Computed effects of substitutions in a minibinder against gamma-glutamylcyclotransferase

The target is gamma-glutamylcyclotransferase from Polycladospora coralii, possibly a single domain of the full protein.

Target sequence: MLYFAYGSCMDEKSFAETVGMNHFTTLGRAVLSDYTLVFNWCSQKSGTGVADIIPKPDEWMEGVLYQLDDLALPPLDRREGVHEGIYYRKRIQVKYNHQDLKVMTYSVVNKSDQEIKPSVSYLQKIYNGTKKHLSPIYLQKLVEKWEKQFGISSFRG

Starting binder sequence, the first reference: MEEEITKETAERIIKKLEAKKDISDDQWNLLLRAKVLLAVLEKYPDPKEAVKKIKKMFEGPKNDSGEPAVIFKDGKAYINYDPSLV

Predicted starting complex, target first:
């Protein structure tokens, strides 16, 4: 099955620790049209915002597309807190290599109306994954948005 | 409905759902569950080991009715689903 990652799961080392190195293949950059990246759920552990996607006409975002085998799904669901009701599995359409593909992703179950400021360390993880796998234009878009929205502008690497 | 998890049960659910053109989210989640269960049974041919792995994976997850997605009794595992989905 195809999986679109837009947050910390874009880090392949971290992802491999969750699902096992033999249970996925990295395909590369994919584009999700008419959605935007937001931080609309407060982590009980950190008290800071975690990543989600919401519909937004004329916006676009990017993520890493993975090919998963079926045994990757239970540990990935556990990481995403699916049975705790944090994230749910969602079907979306992305563009990858000029093709429209129906893929799985995760989205927040109980979305806050207002965004919650994420931690600098959490944004650093998204920054690193974006810089490694995604377009420079998208990385610039994210950094400019986060500076305006949260006052966070200094990233390592 | 509670149905014992076997390769035949998992394969039947997968075949019927994959034959449908447009499936609901509840049908899609059932399809994914059946695929995972089949993959476990293929990897762990010893029934006791397979049930152990299924229990670790499915002790928490709920189905579309808010009931446990997998039920464990008498050393066996049962997939718990609405048969109208299939």

Structures and effects on binding alike are computed by a structure prediction model; none of them has been measured.

The first mutant carries p.Ala39Pro. Residue 39 lies in helix 2 of the binder, where the alanine of the reference packs against Leu71 of the target. p.Ala39Pro is predicted to weaken binding sharply, and the reference stays as it was. The model no longer settles on a position for the binder, so no new contacts can be read. A likely reason is that proline, which fits poorly inside a helix, disturbs the segment that presents this face to the target.

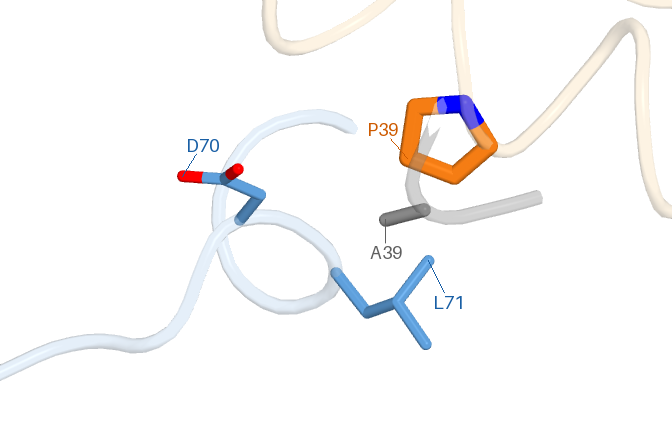
Close-up of p.Ala39Pro with target residues Asp70 and Leu71; the old side chain is gray, the new one orange and the target's residues blue. In every panel, a dashed line is a polar contact in that particular model; the text goes by what most predictions agree on, which may be fewer bonds.

The next mutant carries p.Pro61Ala. Residue 61 sits in the loop after helix 3 of the binder, and its proline rests against His83 of the target. The p.Pro61Ala variant's affinity for the target is estimated to be higher than that of the reference, so Ala61 is carried forward. The alanine still lies against His83, and the backbone of binder Glu59 gains a hydrogen bond to the same histidine. Replacing the rigid proline ring may let the loop adjust enough for this bond to form.

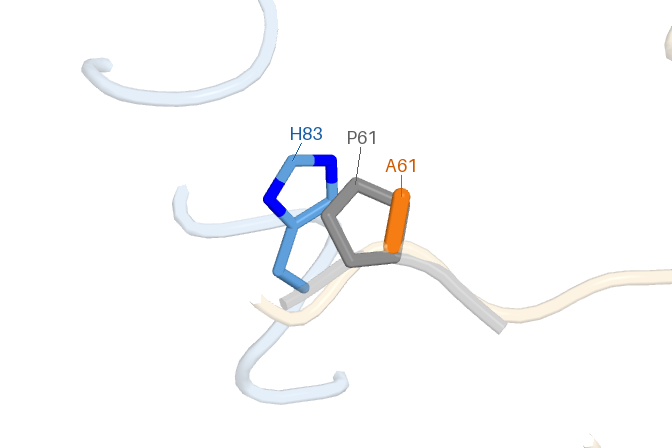
Close-up of p.Pro61Ala with target residue His83.

p.Lys35Arg changes a helix 2 residue of the binder whose lysine makes only a slight contact with Asp70 of the target. Predicted consequence of p.Lys35Arg: strongly weakened binding. The reference is retained. The model finds no reliable placement for this variant, so the surroundings of Arg35 cannot be described. Both side chains are positively charged, and either could in principle suit an acidic neighbor; the contacts therefore do not explain the size of the loss.

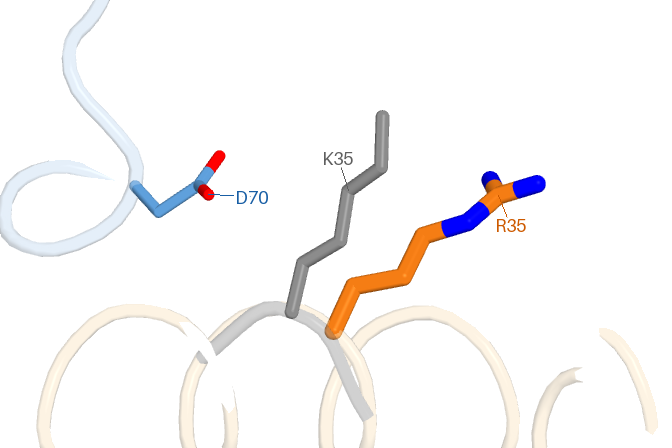
Close-up of p.Lys35Arg with target residue Asp70.

p.Ala61Val returns to the loop after helix 3, where Ala61 of the reference packs against target His83. p.Ala61Val is predicted to have almost no effect on binding, and the reference keeps its alanine. Val61 still touches His83. Elsewhere, binder Leu32 now packs against target Arg89, and the backbone of binder Met57 forms a hydrogen bond to target Arg78, while the bond between the Glu59 backbone and His83 disappears. These gains and losses may roughly cancel. The result also suggests that the position tolerates a somewhat larger apolar side chain.

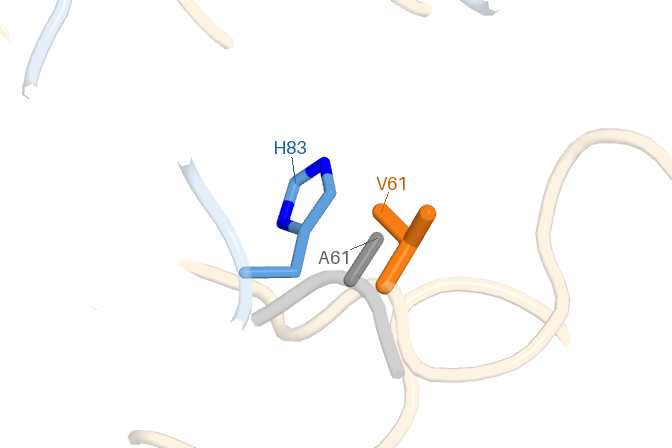
Close-up of p.Ala61Val with target residue His83.

In p.Met57Lys, the substitution falls in helix 3 of the binder, where the methionine packs against Pro74 of the target. The p.Met57Lys variant's affinity for the target is estimated to be far lower than that of the reference, which remains in place. No dependable arrangement of the two proteins is predicted, so the contacts of Lys57 are unknown. The probable cause is the exchange of an apolar side chain for a charged one beside an apolar proline.

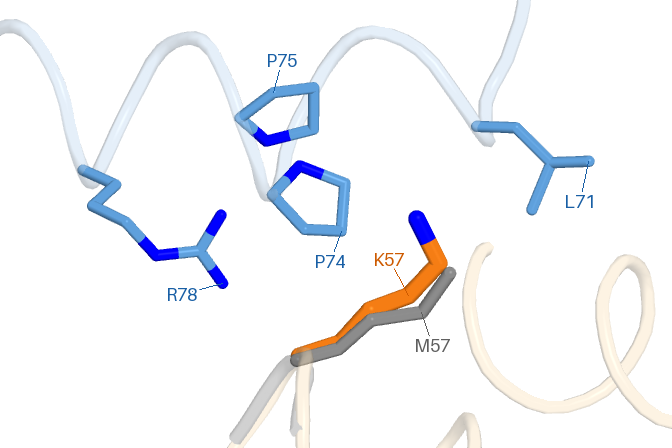
Close-up of p.Met57Lys, laid onto the pose of the earlier design, with target residues Leu71, Pro74, Pro75 and Arg78.

p.Lys43Arg alters a residue toward the end of helix 2, where the binder's lysine lightly touches Leu71 of the target. Predicted consequence of p.Lys43Arg: much weaker binding. The reference is unchanged. Arg43 holds no steady contact with the target, and the hydrogen bond from the Glu59 backbone to His83 is lost as well. Since the positive charge is preserved, charge alone cannot account for the drop, and the few contacts lost seem too small to explain all of it.

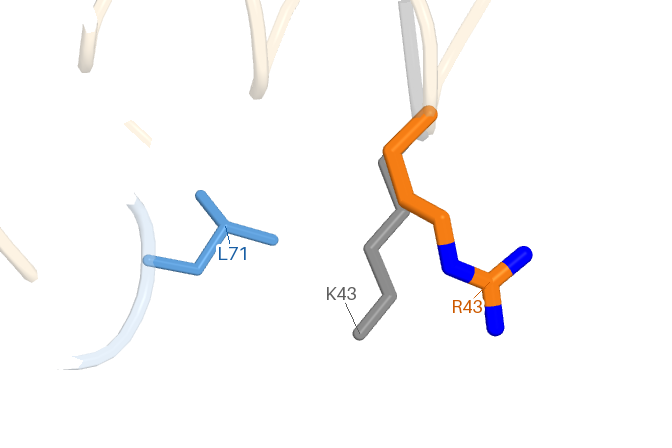
Close-up of p.Lys43Arg with target residue Leu71.

The mutant p.Ile23Val affects the loop that leads into helix 2 of the binder. In the reference, the backbone of Ile23 makes a hydrogen bond to Arg91 of the target. p.Ile23Val is predicted to weaken binding strongly, and isoleucine is kept. Val23 nevertheless makes the same backbone hydrogen bond to Arg91. Valine is slightly smaller than isoleucine and equally apolar, so the listed contacts offer no explanation for so large an effect.

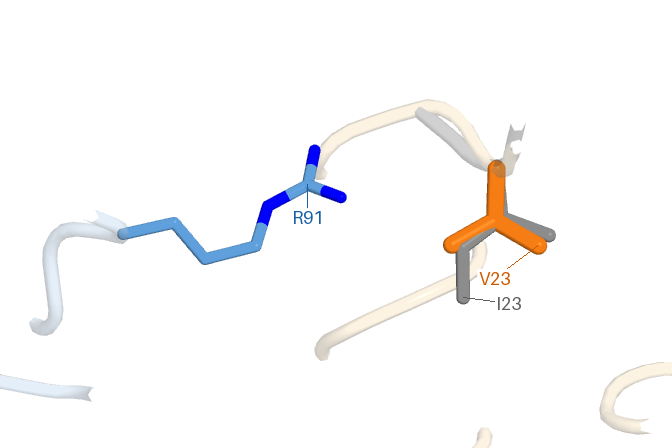
Close-up of p.Ile23Val with target residue Arg91.

p.Val40Ile concerns a helix 2 residue next to Ala39, with a valine that only grazes Leu71 of the target. The p.Val40Ile variant's affinity for the target is estimated to be lower than that of the reference, and Val40 is retained. Ile40 grazes Leu71 much as the valine did. The contacts themselves are thus uninformative; the greater bulk of isoleucine may simply be harder to accommodate here.

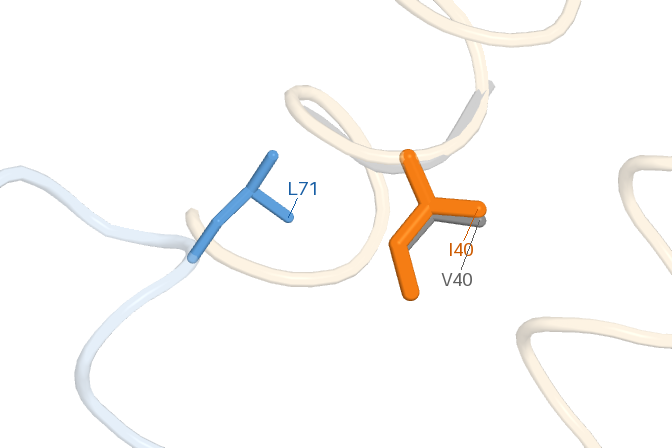
Close-up of p.Val40Ile with target residue Leu71.

p.Lys56Arg lies in helix 3 of the binder, next to Met57. The lysine of the reference makes a marginal contact with Arg78 of the target. Predicted consequence of p.Lys56Arg: severely weakened binding. The reference stands. The model gives no trustworthy position for the variant, so there are no new contacts to compare. Lysine and arginine carry the same charge, and both would face a target residue that is itself positive, which leaves the difference between them unexplained.

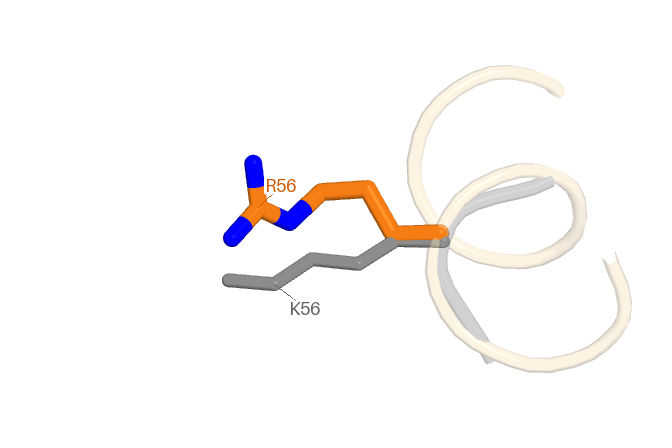
Close-up of p.Lys56Arg, laid onto the pose of the earlier design, with no target residue near enough to be drawn.

p.Lys43Leu replaces the same helix 2 lysine as p.Lys43Arg, the residue that lightly touches target Leu71. p.Lys43Leu is predicted to weaken binding greatly, and Lys43 stays in the reference. The binder is not placed with any confidence, so the contacts of Leu43 remain unknown. An apolar side chain might have been expected to suit Leu71, yet the prediction falls just as it does for arginine. Neither keeping nor removing the charge preserves binding, and the contacts do not show why lysine is preferred.

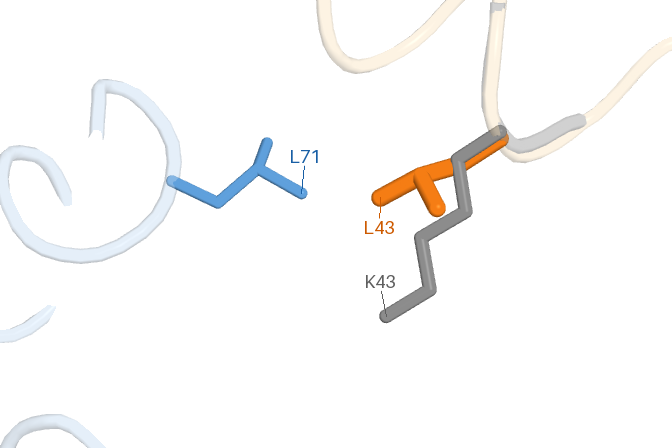
Close-up of p.Lys43Leu, laid onto the pose of the earlier design, with target residue Leu71.

p.Ala39Tyr places an aromatic residue in helix 2, at the position where the binder's alanine packs against Leu71 of the target. The p.Ala39Tyr variant's affinity for the target is estimated to be far lower than that of the reference, which is not altered. Once more the model commits to no particular pose, and contacts for Tyr39 cannot be given. Tyrosine is much larger than alanine, and a lack of space between helix 2 and the target is the simplest explanation.

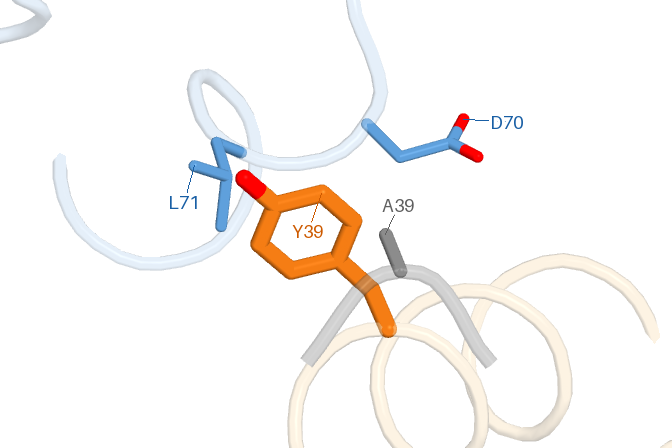
Close-up of p.Ala39Tyr with target residues Asp70 and Leu71.

p.Val40Ala shortens the helix 2 side chain that grazes target Leu71. Predicted consequence of p.Val40Ala: strengthened binding. Ala40 joins Ala61 in the reference. The alanine itself still makes only a slight contact with Leu71, but Met57 of the binder now packs against that leucine, while the hydrogen bond from the Glu59 backbone to His83 is lost. The smaller side chain may leave room for the methionine to approach, which would also agree with the poorer prediction for the larger isoleucine.

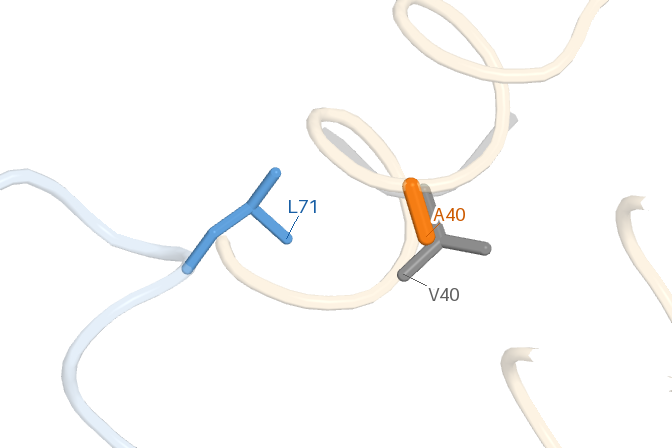
Close-up of p.Val40Ala with target residue Leu71.

With p.Val36Arg, the substitution is in the middle of helix 2, where the binder's valine packs against Asp70, Leu73 and Pro74 of the target. p.Val36Arg is predicted to weaken binding drastically, and Val36 is kept. No confident placement results, so it is unknown whether Arg36 meets Asp70. An opposite charge is available there, but a long, charged side chain is probably a poor match for the apolar Leu73 and Pro74.

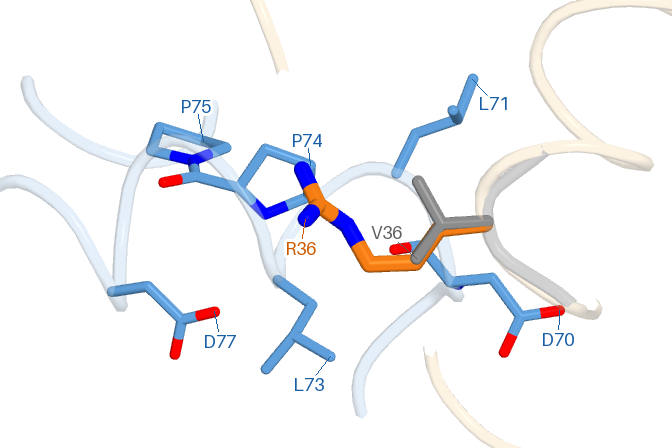
Close-up of p.Val36Arg, laid onto the pose of the earlier design, with target residues Asp70, Leu71, Leu73, Pro74, Pro75 and Asp77.

p.Asp25Ser is located near the start of helix 2. In the reference, the binder's aspartate forms a salt bridge with Arg91 of the target. The p.Asp25Ser variant's affinity for the target is estimated to be lower than that of the reference, so the aspartate remains. Ser25 retains only a faint contact with Arg91. Serine is polar but uncharged, and the loss of the attraction between opposite charges is the likely reason.

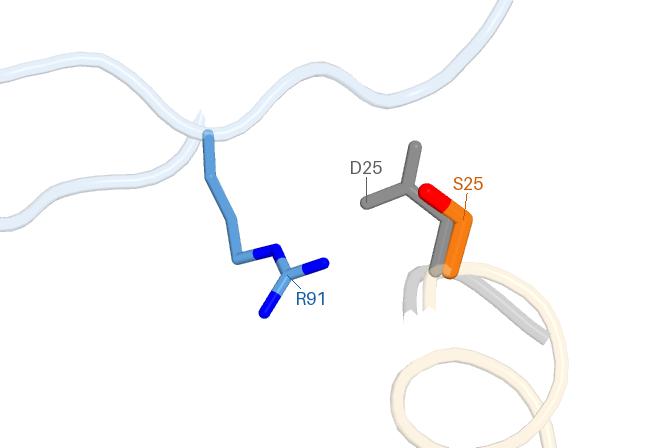
Close-up of p.Asp25Ser with target residue Arg91.

p.Ala40Asp introduces an acidic residue in helix 2, in place of the alanine that lightly touches Leu71 of the target. Predicted consequence of p.Ala40Asp: heavily weakened binding. The reference keeps Ala40. The model does not converge on a believable pose, so the contacts of Asp40 cannot be stated. A negative charge close to an apolar leucine is likely to be unfavorable, whereas the small, uncharged alanine avoids that cost.

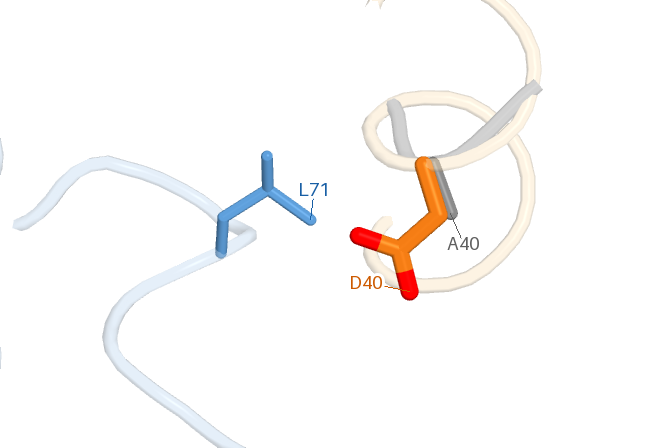
Close-up of p.Ala40Asp, laid onto the pose of the earlier design, with target residue Leu71.

p.Ile23Gln changes the loop residue before helix 2 whose backbone is hydrogen-bonded to Arg91 of the target. p.Ile23Gln is predicted to leave binding essentially unchanged, and the reference retains isoleucine. Gln23 keeps the backbone hydrogen bond. An apolar side chain therefore does not appear to be essential here. Because p.Ile23Val preserves the same bond and yet falls far behind its own reference, the bond alone cannot explain how substitutions at this position behave.

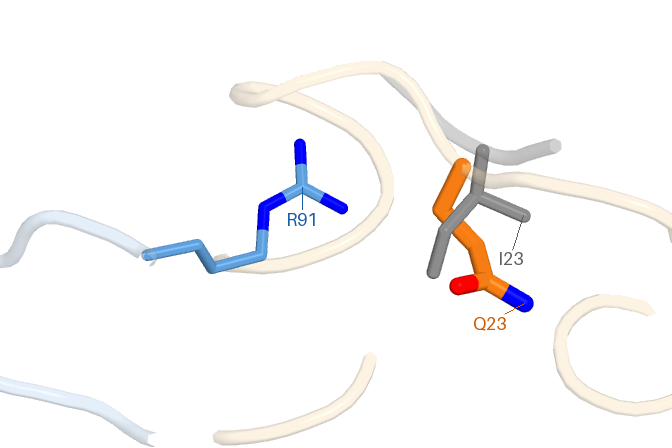
Close-up of p.Ile23Gln with target residue Arg91.

p.Met57Val substitutes the helix 3 methionine that, in the current reference, packs against both Leu71 and Pro74 of the target. The p.Met57Val variant's affinity for the target is estimated to be far lower than that of the reference, which keeps Met57. Val57 still packs against Pro74 but no longer reaches Leu71. Valine is apolar but shorter than methionine, so insufficient length is a plausible reason for the loss.

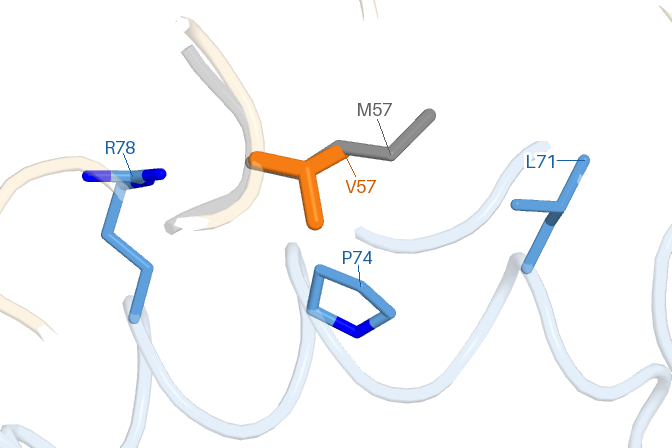
Close-up of p.Met57Val with target residues Leu71, Pro74 and Arg78.

p.Ala39Phe puts another aromatic residue at the helix 2 position where the binder's alanine packs against Leu71 of the target. Predicted consequence of p.Ala39Phe: profoundly weakened binding. The reference is not replaced. Phe39 packs against Asp69 and Asp70 as well as Leu71, so it touches more of the target than alanine does and still fares much worse. Its bulk probably costs more than the added contacts return, in line with the result for tyrosine.

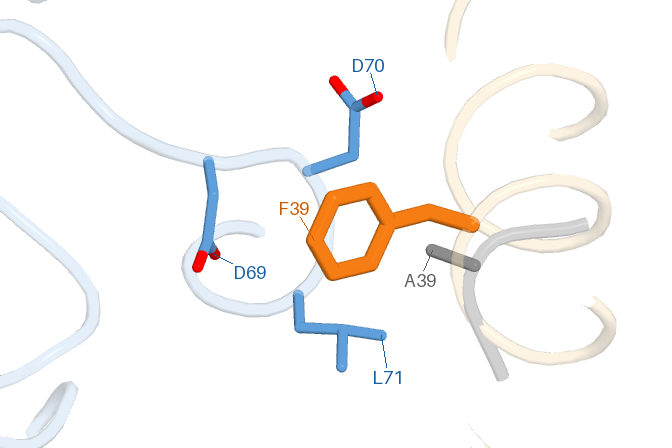
Close-up of p.Ala39Phe with target residues Asp69, Asp70 and Leu71.

The best design overall is therefore p.Val40Ala/p.Pro61Ala relative to the starting sequence, and its predicted affinity is far higher than that of the start.

Final binder sequence: MEEEITKETAERIIKKLEAKKDISDDQWNLLLRAKVLLAALEKYPDPKEAVKKIKKMFEGAKNDSGEPAVIFKDGKAYINYDPSLV

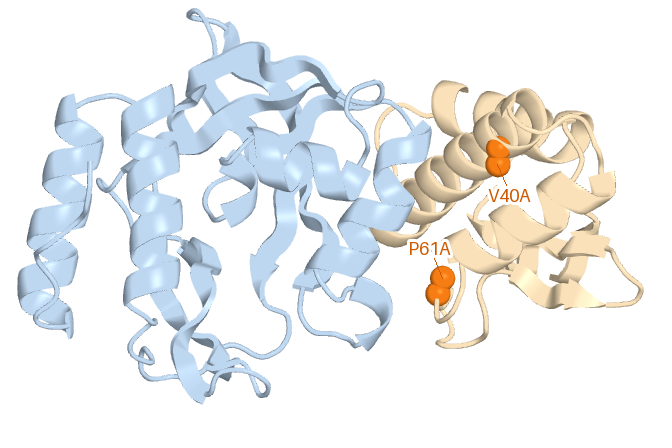
The whole final complex, with the target in pale blue, the binder in pale orange and the side chains that differ from the start shown as orange spheres.

In this final model, helix 2 of the binder carries most of the interface. At one end, the predictions favor an acid at position 25 to pair with target Arg91; losing that charge is costly. Trp28, which packs against target Arg89, Lys90, Arg91 and Met104, Asn29, which is hydrogen-bonded to Arg89, and Leu32, which packs against Met1, Leu73 and Arg89, complete this part of the surface. None of these three has been varied, so their importance is inferred from contacts only.

Further along, the target presents an apolar patch formed by Leu71, Leu73 and Pro74. The predictions favor a compact apolar side chain at position 36, where arginine fails, and alanine at position 39, where proline, tyrosine and phenylalanine all fail. At position 40 small size appears to matter most: alanine is preferred to valine, valine to isoleucine, and aspartate is strongly disfavored. Position 57 in helix 3 calls for a side chain both apolar and long, since neither lysine nor the shorter valine can stand in for methionine.

Small apolar residues also suit position 61 against His83. Alanine is favored over proline, and valine is about as good as alanine. At position 23, isoleucine and glutamine are predicted to be equivalent while valine is much poorer, for no evident reason. Lysines 35, 43 and 56 are best left alone: arginine is strongly disfavored at all three, as is leucine at position 43, although the contacts do not reveal why.

Overall, the predictions favor a slim, apolar helix face against the Leu71 to Pro74 patch, an acid facing Arg91, and a small residue near His83. They advise against bulk at position 39, charge at positions 36, 40 and 57, and the assumption that a conservative exchange is harmless. Whether any of these designs binds the real protein remains unknown.